The target is a response regulatory domain-containing protein from Gammaproteobacteria: MKLLIVEDGQYKSERVVEYIETTFDSFEISIACSYSTGVKFIVEERPEIVILDMSLPTFDEVNGQGGGDKRMYGGLDIARQIQRRKINSSFLFLTQHESFTENPKLGKRSDIDRMAKETYAELYLGYIYYEHNGFKWKDELKDILSSYA

The starting design is a 65-residue minibinder: MMKEVYKYFNTIPYEMSDEKQNEKLYKFIKKNISQLTEEEVKDLIIILDIDEEDAEELLELKKSQ

The predicted pose of the binder on its target:
Amino acid sequence: MKLLIVEDGQYKSERVVEYIETTFDSFEISIACSYSTGVKFIVEERPEIVILDMSLPTFDEVNGQGGGDKRMYGGLDIARQIQRRKINSSFLFLTQHESFTENPKLGKRSDIDRMAKETYAELYLGYIYYEHNGFKWKDELKDILSSYA
Amino acid sequence: MMKEVYKYFNTIPYEMSDEKQNEKLYKFIKKNISQLTEEEVKDLIIILDIDEEDAEELLELKKSQ
Repeated sequence: MKLLIVEDGQYKSERVVEYIETTFDSFEISIACSYSTGVKFIVEERPEIVILDMSLPTFDEVNGQGGGDKRMYGGLDIARQIQRRKINSSFLFLTQHESFTENPKLGKRSDIDRMAKETYAELYLGYIYYEHNGFKWKDELKDILSSYA
Repeated sequence: MMKEVYKYFNTIPYEMSDEKQNEKLYKFIKKNISQLTEEEVKDLIIILDIDEEDAEELLELKKSQ
């Protein structure tokens, strides 16, 4: 089963990959580090599951030069494209942010979770708060992914 | 020029309607199309989800250059 992680943080992506690989043996994991490479992978490879960070650079870092400026709702942009293109990829958010300042209507985790449930229905798997020092994200991720194992 | 297109995309708020977003992106790509290769235009159409009609126009413009 193909699983894509869209995440620009190397330490976070490595920890997430390690946890999934040690907990399950059913996933073929790929990583995209930007909005643009994430969208290309989804369109071309049609992964069954996508784990989305919310804030994403628009393009990858090249030769030590930074990628594009971060787009605060980049994960939501990708989710919208999955739905618009009628791609049968389920997705969840795994992000270090519980609040966002660009849009009051989407200012909190609960606001985004409610909108995503209403807009994306069965494609949307949930919203997980990631914390390096915590283990709760691991339990939440395991609960979601166990129905696909 | 790809970086400039992505910088322009970043100025468009998430909440903008799909129709208005497409209009802005299409016009920006069209204005700068001489600075983009055909392959870059094809990539932008996919990545930015340009509407089919507008995508066809952009590709026809590249062929005529």

The site combines target helices, bearing Tyr35, Ser36, Lys40, Val43, Leu76, Asp77, Arg80, Gln81, Arg84 and Arg85, with loops bearing Thr58, Phe59, Asp69, Lys70, Arg71, Tyr73, Asn103 and Leu106. All structures and binding effects here are computed, and none has been tested experimentally. Mutations are always in the binder, and each variant is built on and compared with the best design so far.

## Variant 1

What is Y6I predicted to do to binding? It weakens it. Tyr6, in the binder's first helix, lies against the target's Ser36, Thr58 and Phe59. With isoleucine the binder has no reliable placement, perhaps because the shorter, branched side chain cannot cover that surface. The mutation is dropped.

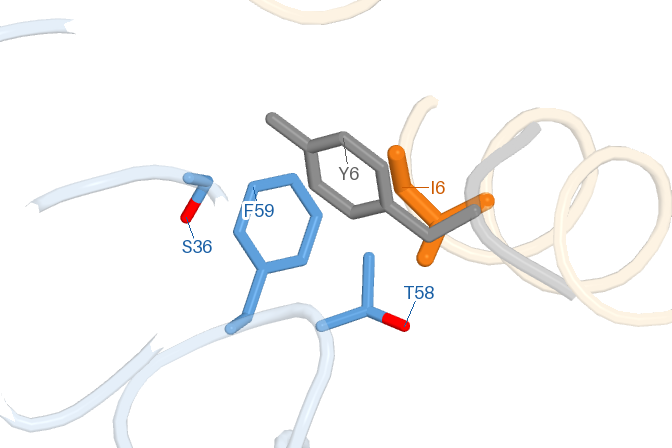
Y6I beside the target's Ser36, Thr58 and Phe59, with the old side chain gray, the new one orange and target residues blue. In every panel, a dashed line is a polar contact in that particular model; the text counts only contacts that most of the models share.

## Variant 2

Would Y14N + I46E be worth keeping? No, predicted binding declines sharply. The binder's loop residue Tyr14 nestles among the target's Tyr73, Leu76, Asp77, Arg80 and Leu106, while Ile46, in the third helix, meets target Val43. The variant finds no settled position. Both mutations replace nonpolar surface with polar groups, so either could be responsible.

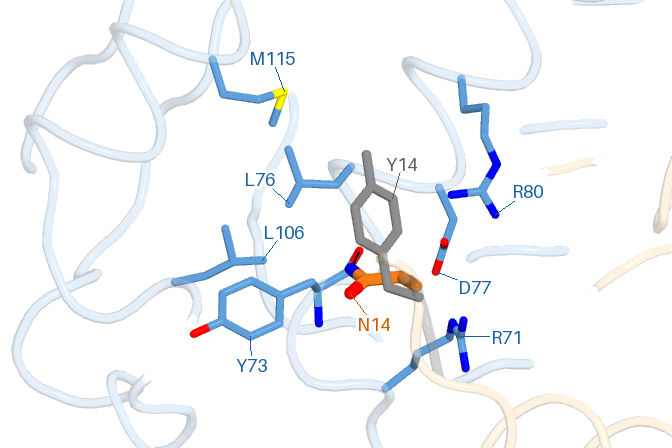
Y14N among the target's Tyr73, Leu76, Asp77, Arg80 and Leu106.

## Variant 3

Does M16F + I45T strengthen, weaken or preserve binding? It preserves it, by this estimate. Binder loop position 16 only grazes target Arg80 with either side chain, and third-helix position 45 gives up a marginal contact with target Arg85. Both seem peripheral, and neither mutation is kept.

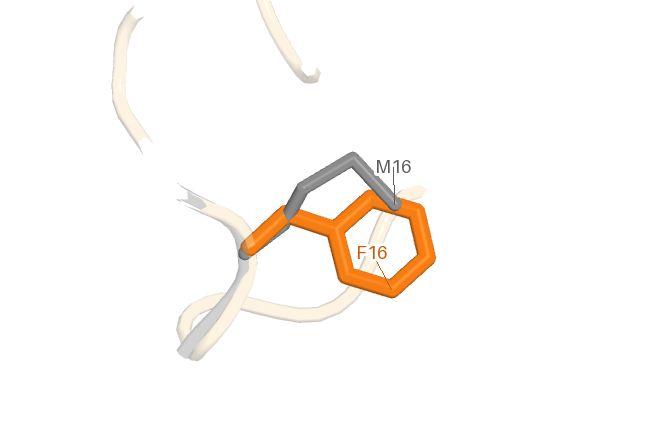
M16F, with no target residue close enough to draw.

## Variant 4

Is Y6T + N10Q expected to outperform the best design so far? No, it underperforms. The binder loses the Tyr6 ring, and first-helix Asn10, which hydrogen-bonds to the backbone of target Asp69, grows longer. The modeled placement becomes uncertain. This fits a need for a ring at position 6, though glutamine may contribute. The pair is discarded.

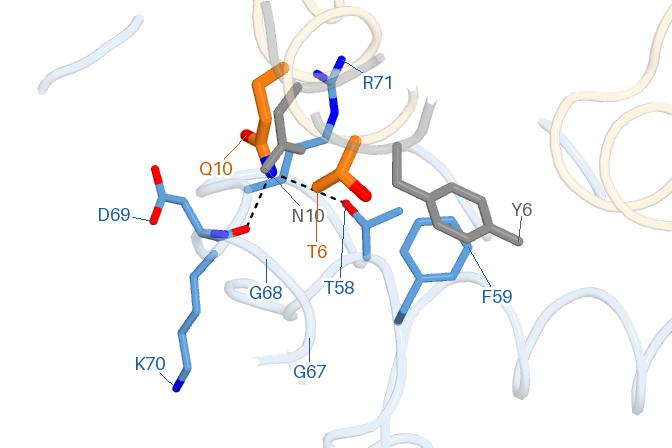
Y6T + N10Q near the target's Thr58, Phe59, Asp69 and Arg71.

## Variant 5

How does E15A + I46P affect predicted binding? It becomes much weaker. Binder loop residue Glu15 hydrogen-bonds to target Asn103, and Ile46 adds a backbone hydrogen bond with target Arg85 to its Val43 contact. No dependable complex emerges. Alanine cannot make the glutamate's bond and proline may distort the helix, but their effects are inseparable here. Neither stays.

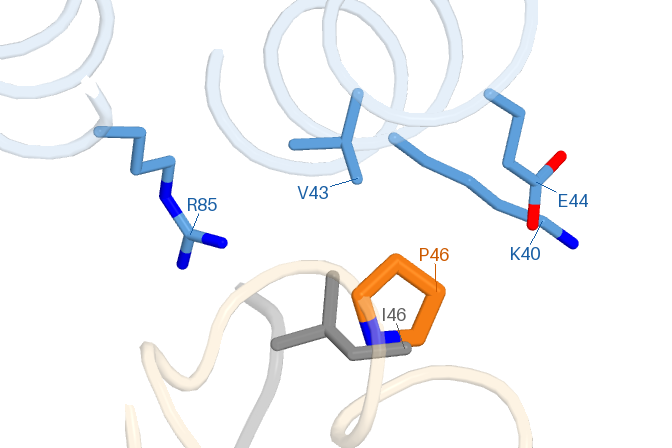
I46P near the target's Lys40, Val43 and Arg85.

## Variant 6

Would N10Y + Y14Q be worth adopting? No, modeled binding falls steeply, and the binder's position becomes unclear. Tyrosine may crowd the target loop around Asp69, while glutamine removes the ring that rests against target Leu76 and Leu106.

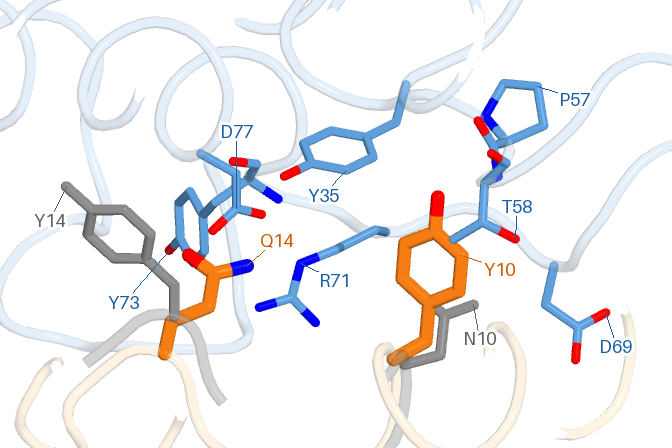
N10Y + Y14Q laid onto the earlier design's pose, near the target's Thr58, Asp69, Arg71, Tyr73 and Asp77.

## Variant 7

Is Y14F likely to strengthen, weaken or preserve binding? The estimate is that it preserves it. Phenylalanine keeps the same target neighbors and the backbone hydrogen bond with Arg80, suggesting that the ring matters more than the hydroxyl. With no gain, Tyr14 stays.

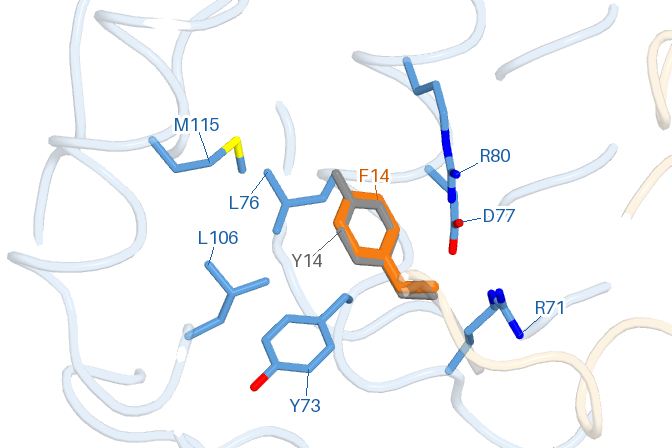
Y14F among the target's Tyr73, Leu76, Asp77, Arg80 and Leu106.

## Variant 8

Does K3E + F28Y beat the best design so far in predicted binding? No, they perform alike. First-helix position 3 leans on target Phe59 with either charge, probably through the side chain's carbon stem. Second-helix position 28 has no lasting target contact before or after. Neither mutation is retained.

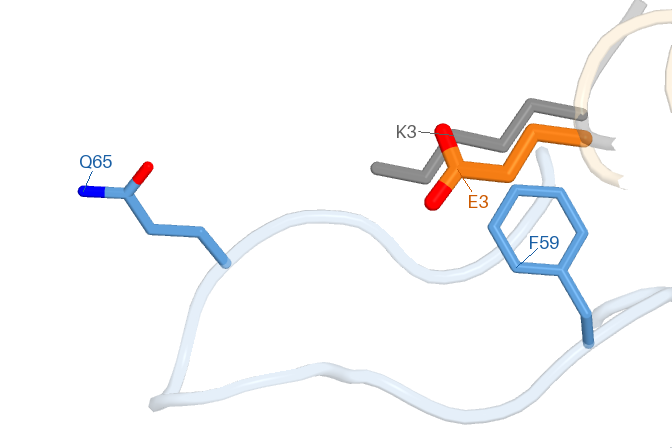
K3E near the target's Phe59 and Gln65.

## Variant 9

What consequence is expected from I12T + I45L? Binding becomes far weaker, with no well-defined complex. Binder loop residue Ile12 makes a backbone hydrogen bond with target Arg71, and Ile45 only brushes target Arg85. These contacts do not explain the loss, which might arise within the binder's own fold. The pair is rejected.

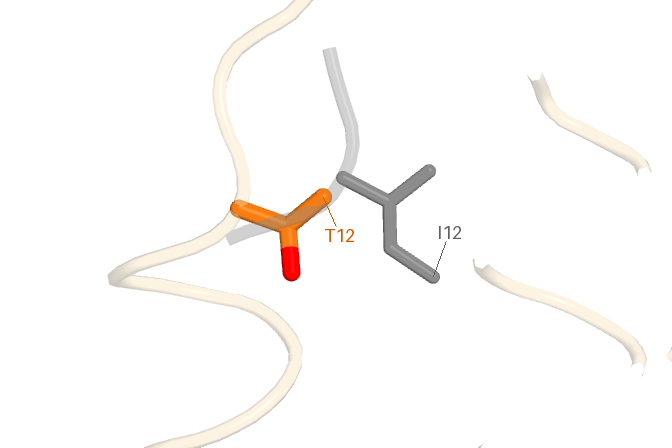
I12T, with no target residue near enough to show.

## Variant 10

If I47Y + D49E were adopted, would it help? No, computed binding declines greatly. Third-helix Ile47 fits against target Tyr35 and Ser36, and loop residue Asp49 forms salt bridges with target Arg84 and Arg85. The variant cannot be placed with confidence. Tyrosine may be too bulky, or the longer glutamate may misplace its charge.

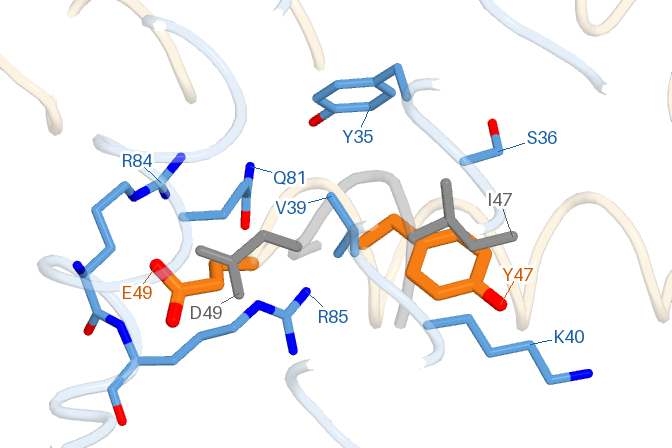
I47Y + D49E near the target's Tyr35, Ser36, Arg84 and Arg85.

## Variant 11

What is the best estimate for D51Y: stronger, weaker or preserved binding? Preserved. Binder loop residue Asp51 trades its salt bridge with target Arg84 for a glancing tyrosine contact. The bridge seems dispensable, perhaps because Asp49 also pairs with that arginine. The design stays as it is.

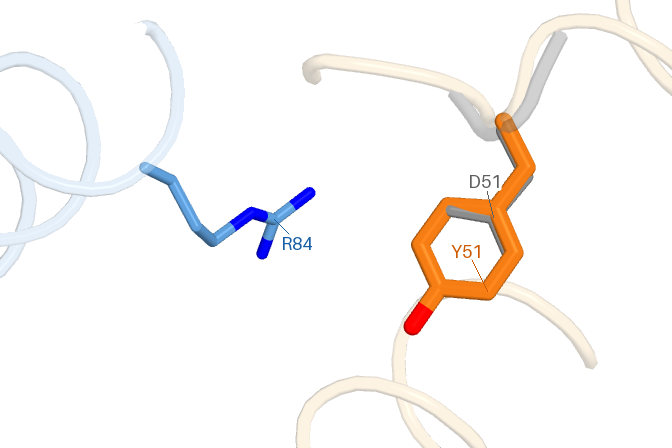
D51Y beside the target's Arg84.

## Variant 12

Is L48F + D51Y predicted to outperform the best design so far? Yes, it does. Third-helix Leu48 hardly reaches target Gln81, whereas Phe48 packs against target Tyr35. Tyr51 again only skims target Arg84. Since D51Y alone is neutral, the new contact between rings is the likely source of the gain. Both mutations are carried forward.

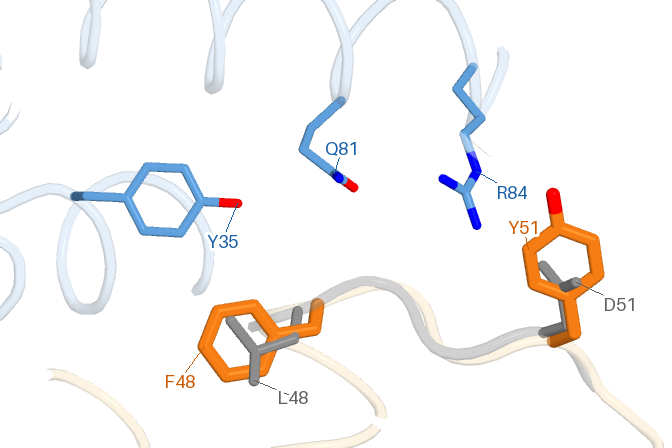
L48F + D51Y near the target's Tyr35, Gln81 and Arg84.

## Variant 13

What does Y14F do to predicted binding in this updated design? It is essentially unchanged. Phenylalanine loses a side-chain hydrogen bond to target Arg80 but keeps the packing and the backbone bond. The hydroxyl again looks optional, and Tyr14 remains.

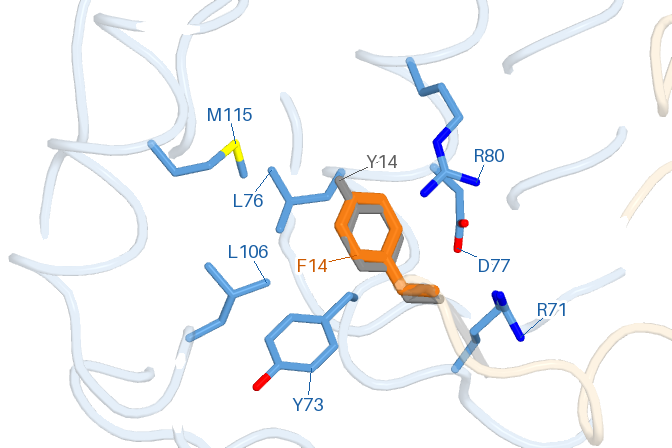
Y14F beside the target's Tyr73, Leu76, Asp77, Arg80 and Leu106.

## Variant 14

Would K27S + I47V be worth keeping? Yes, predicted binding improves, and both are kept. Second-helix position 27 makes no steady target contact with either residue. Val47 retains the contacts with target Tyr35 and Ser36 and adds Lys40, while binder Asn10 shifts its hydrogen bond to the backbone of target Lys70. The smaller valine may let the helix seat better, but neither mutation is tested alone.

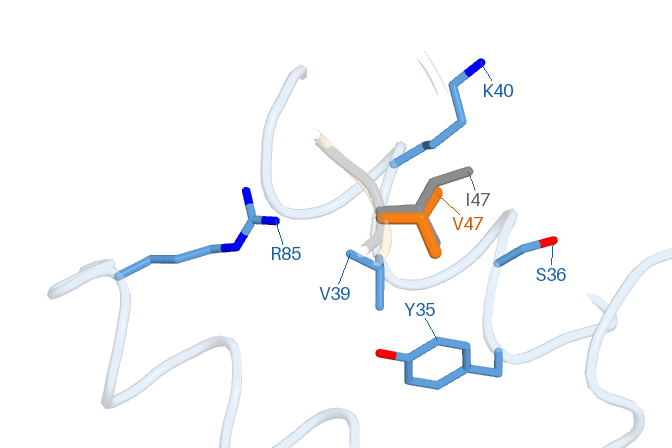
I47V near the target's Tyr35, Ser36, Val39 and Lys40.

## Variant 15

Should N10D + Y14F strengthen, weaken or preserve binding? It weakens it greatly, by this estimate. Asn10 rests on target Thr58 and bonds to the Lys70 backbone, whereas Asp10 only brushes Thr58, Asp69 and Arg71. Phe14 keeps most of its packing, though not against target Arg80. Given the earlier neutral results for Y14F, suspicion falls on aspartate, which lacks the amide's hydrogen-bond donor and may repel target Asp69. Both are dropped.

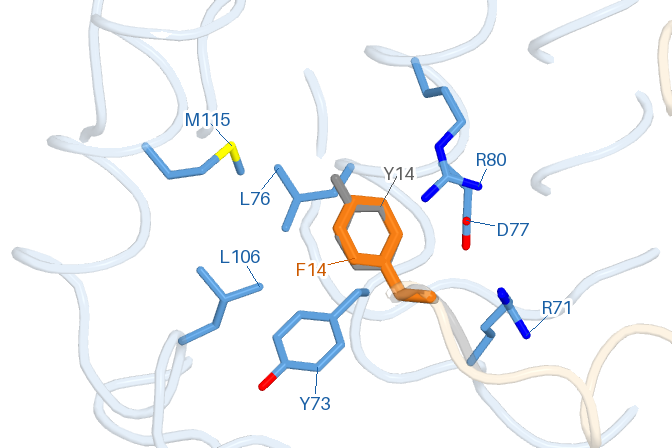
Y14F surrounded by the target's Tyr73, Leu76, Asp77, Arg80 and Leu106.

## Variant 16

Does Y14F + F48Y outperform the best design so far? No, it is predicted to bind far more weakly. Phe14 keeps its contacts. Tyr48 still meets target Tyr35 but loses a backbone hydrogen bond with Arg84, and binder Val47 no longer packs against Tyr35. The added hydroxyl at position 48 may disturb the fit, although it is not tested alone. The pair is set aside.

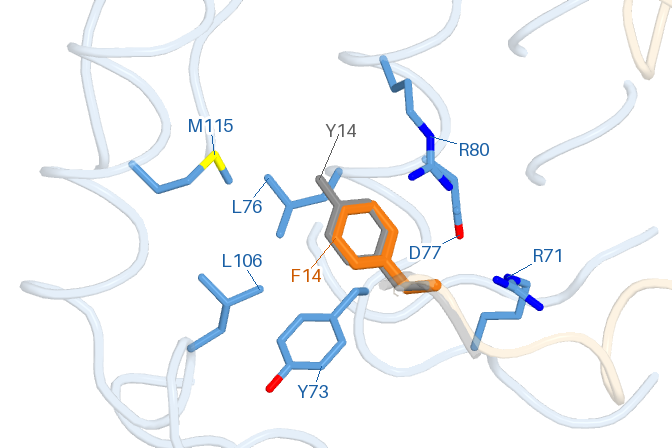
Y14F with the target's Tyr73, Leu76, Asp77, Arg80 and Leu106.

## Variant 17

What effect is Q21K expected to have on binding? It becomes stronger. Second-helix Gln21 scarcely contacts target Arg80, while Lys21 forms a salt bridge with target Asp77. That pairing apparently outweighs the nearby positive charges of target Arg71 and Arg80. Binder Met16 also gains a backbone hydrogen bond with Arg80. The mutation is kept.

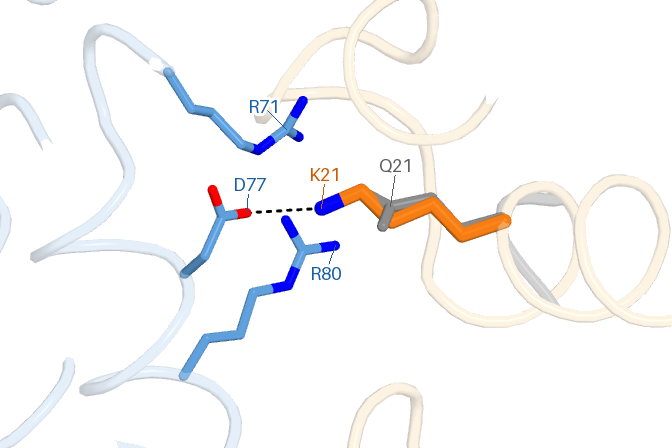
Q21K near the target's Arg71, Asp77 and Arg80.

## Variant 18

Is F9Q + D18E worth adopting? No, predicted binding drops heavily. First-helix Phe9 sits against target Tyr35, Thr58 and Arg71, and second-helix Asp18 forms salt bridges with target Arg80 and Arg84. The variant has no trustworthy placement, which could reflect the lost ring, the longer acid or both.

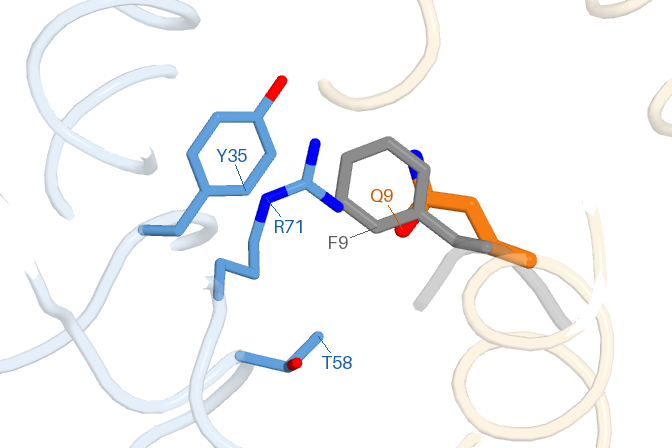
F9Q near the target's Tyr35, Thr58 and Arg71.

## The resulting design

The best design overall is variant 17, carrying Q21K + K27S + I47V + L48F + D51Y. It has a confidently modeled interface and is predicted to bind far better than the start: MMKEVYKYFNTIPYEMSDEKKNEKLYSFIKKNISQLTEEEVKDLIIVFDIYEEDAEELLELKKSQ

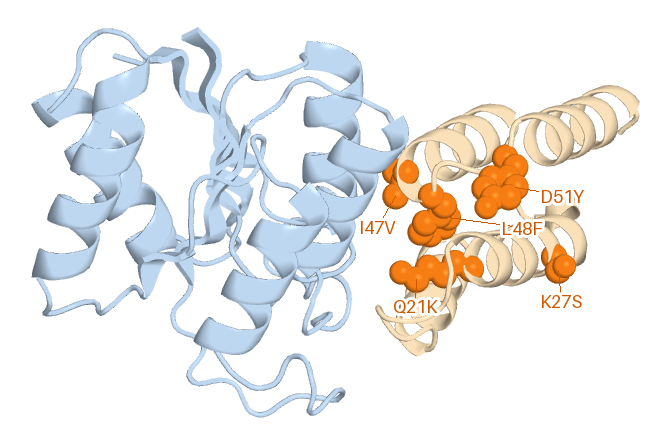
The final complex, with the target pale blue, the binder pale orange and side chains that differ from the start as orange spheres.

The predictions favor aromatic rings at binder position 6, against target Phe59; at 9, against Tyr35 and Arg71; and at 14, where tyrosine or phenylalanine covers Leu76 and Leu106. The third helix does best with Ile46 against target Val43, a compact Val47 by Tyr35 and Ser36, and Phe48, although that ring's contact with Tyr35 is not a steady feature of the final model.

Around this packing, the favored design has Asn10 bonding to the target's loop backbone, Lys21 pairing with target Asp77, and Asp18, Asp43 and Asp49 meeting the target's Arg80, Lys40, Arg84 and Arg85. Binder positions 3, 16, 28 and 51 tolerate the changes tried.

The models argue against losing the rings at 6, 9 or 14, replacing Asn10, putting glutamate or proline at 46, introducing tyrosine at 47 or 48, lengthening Asp18 or Asp49, and making I12T + I45L. Most of these cautions come from paired mutations, so the blame on any single position remains an inference.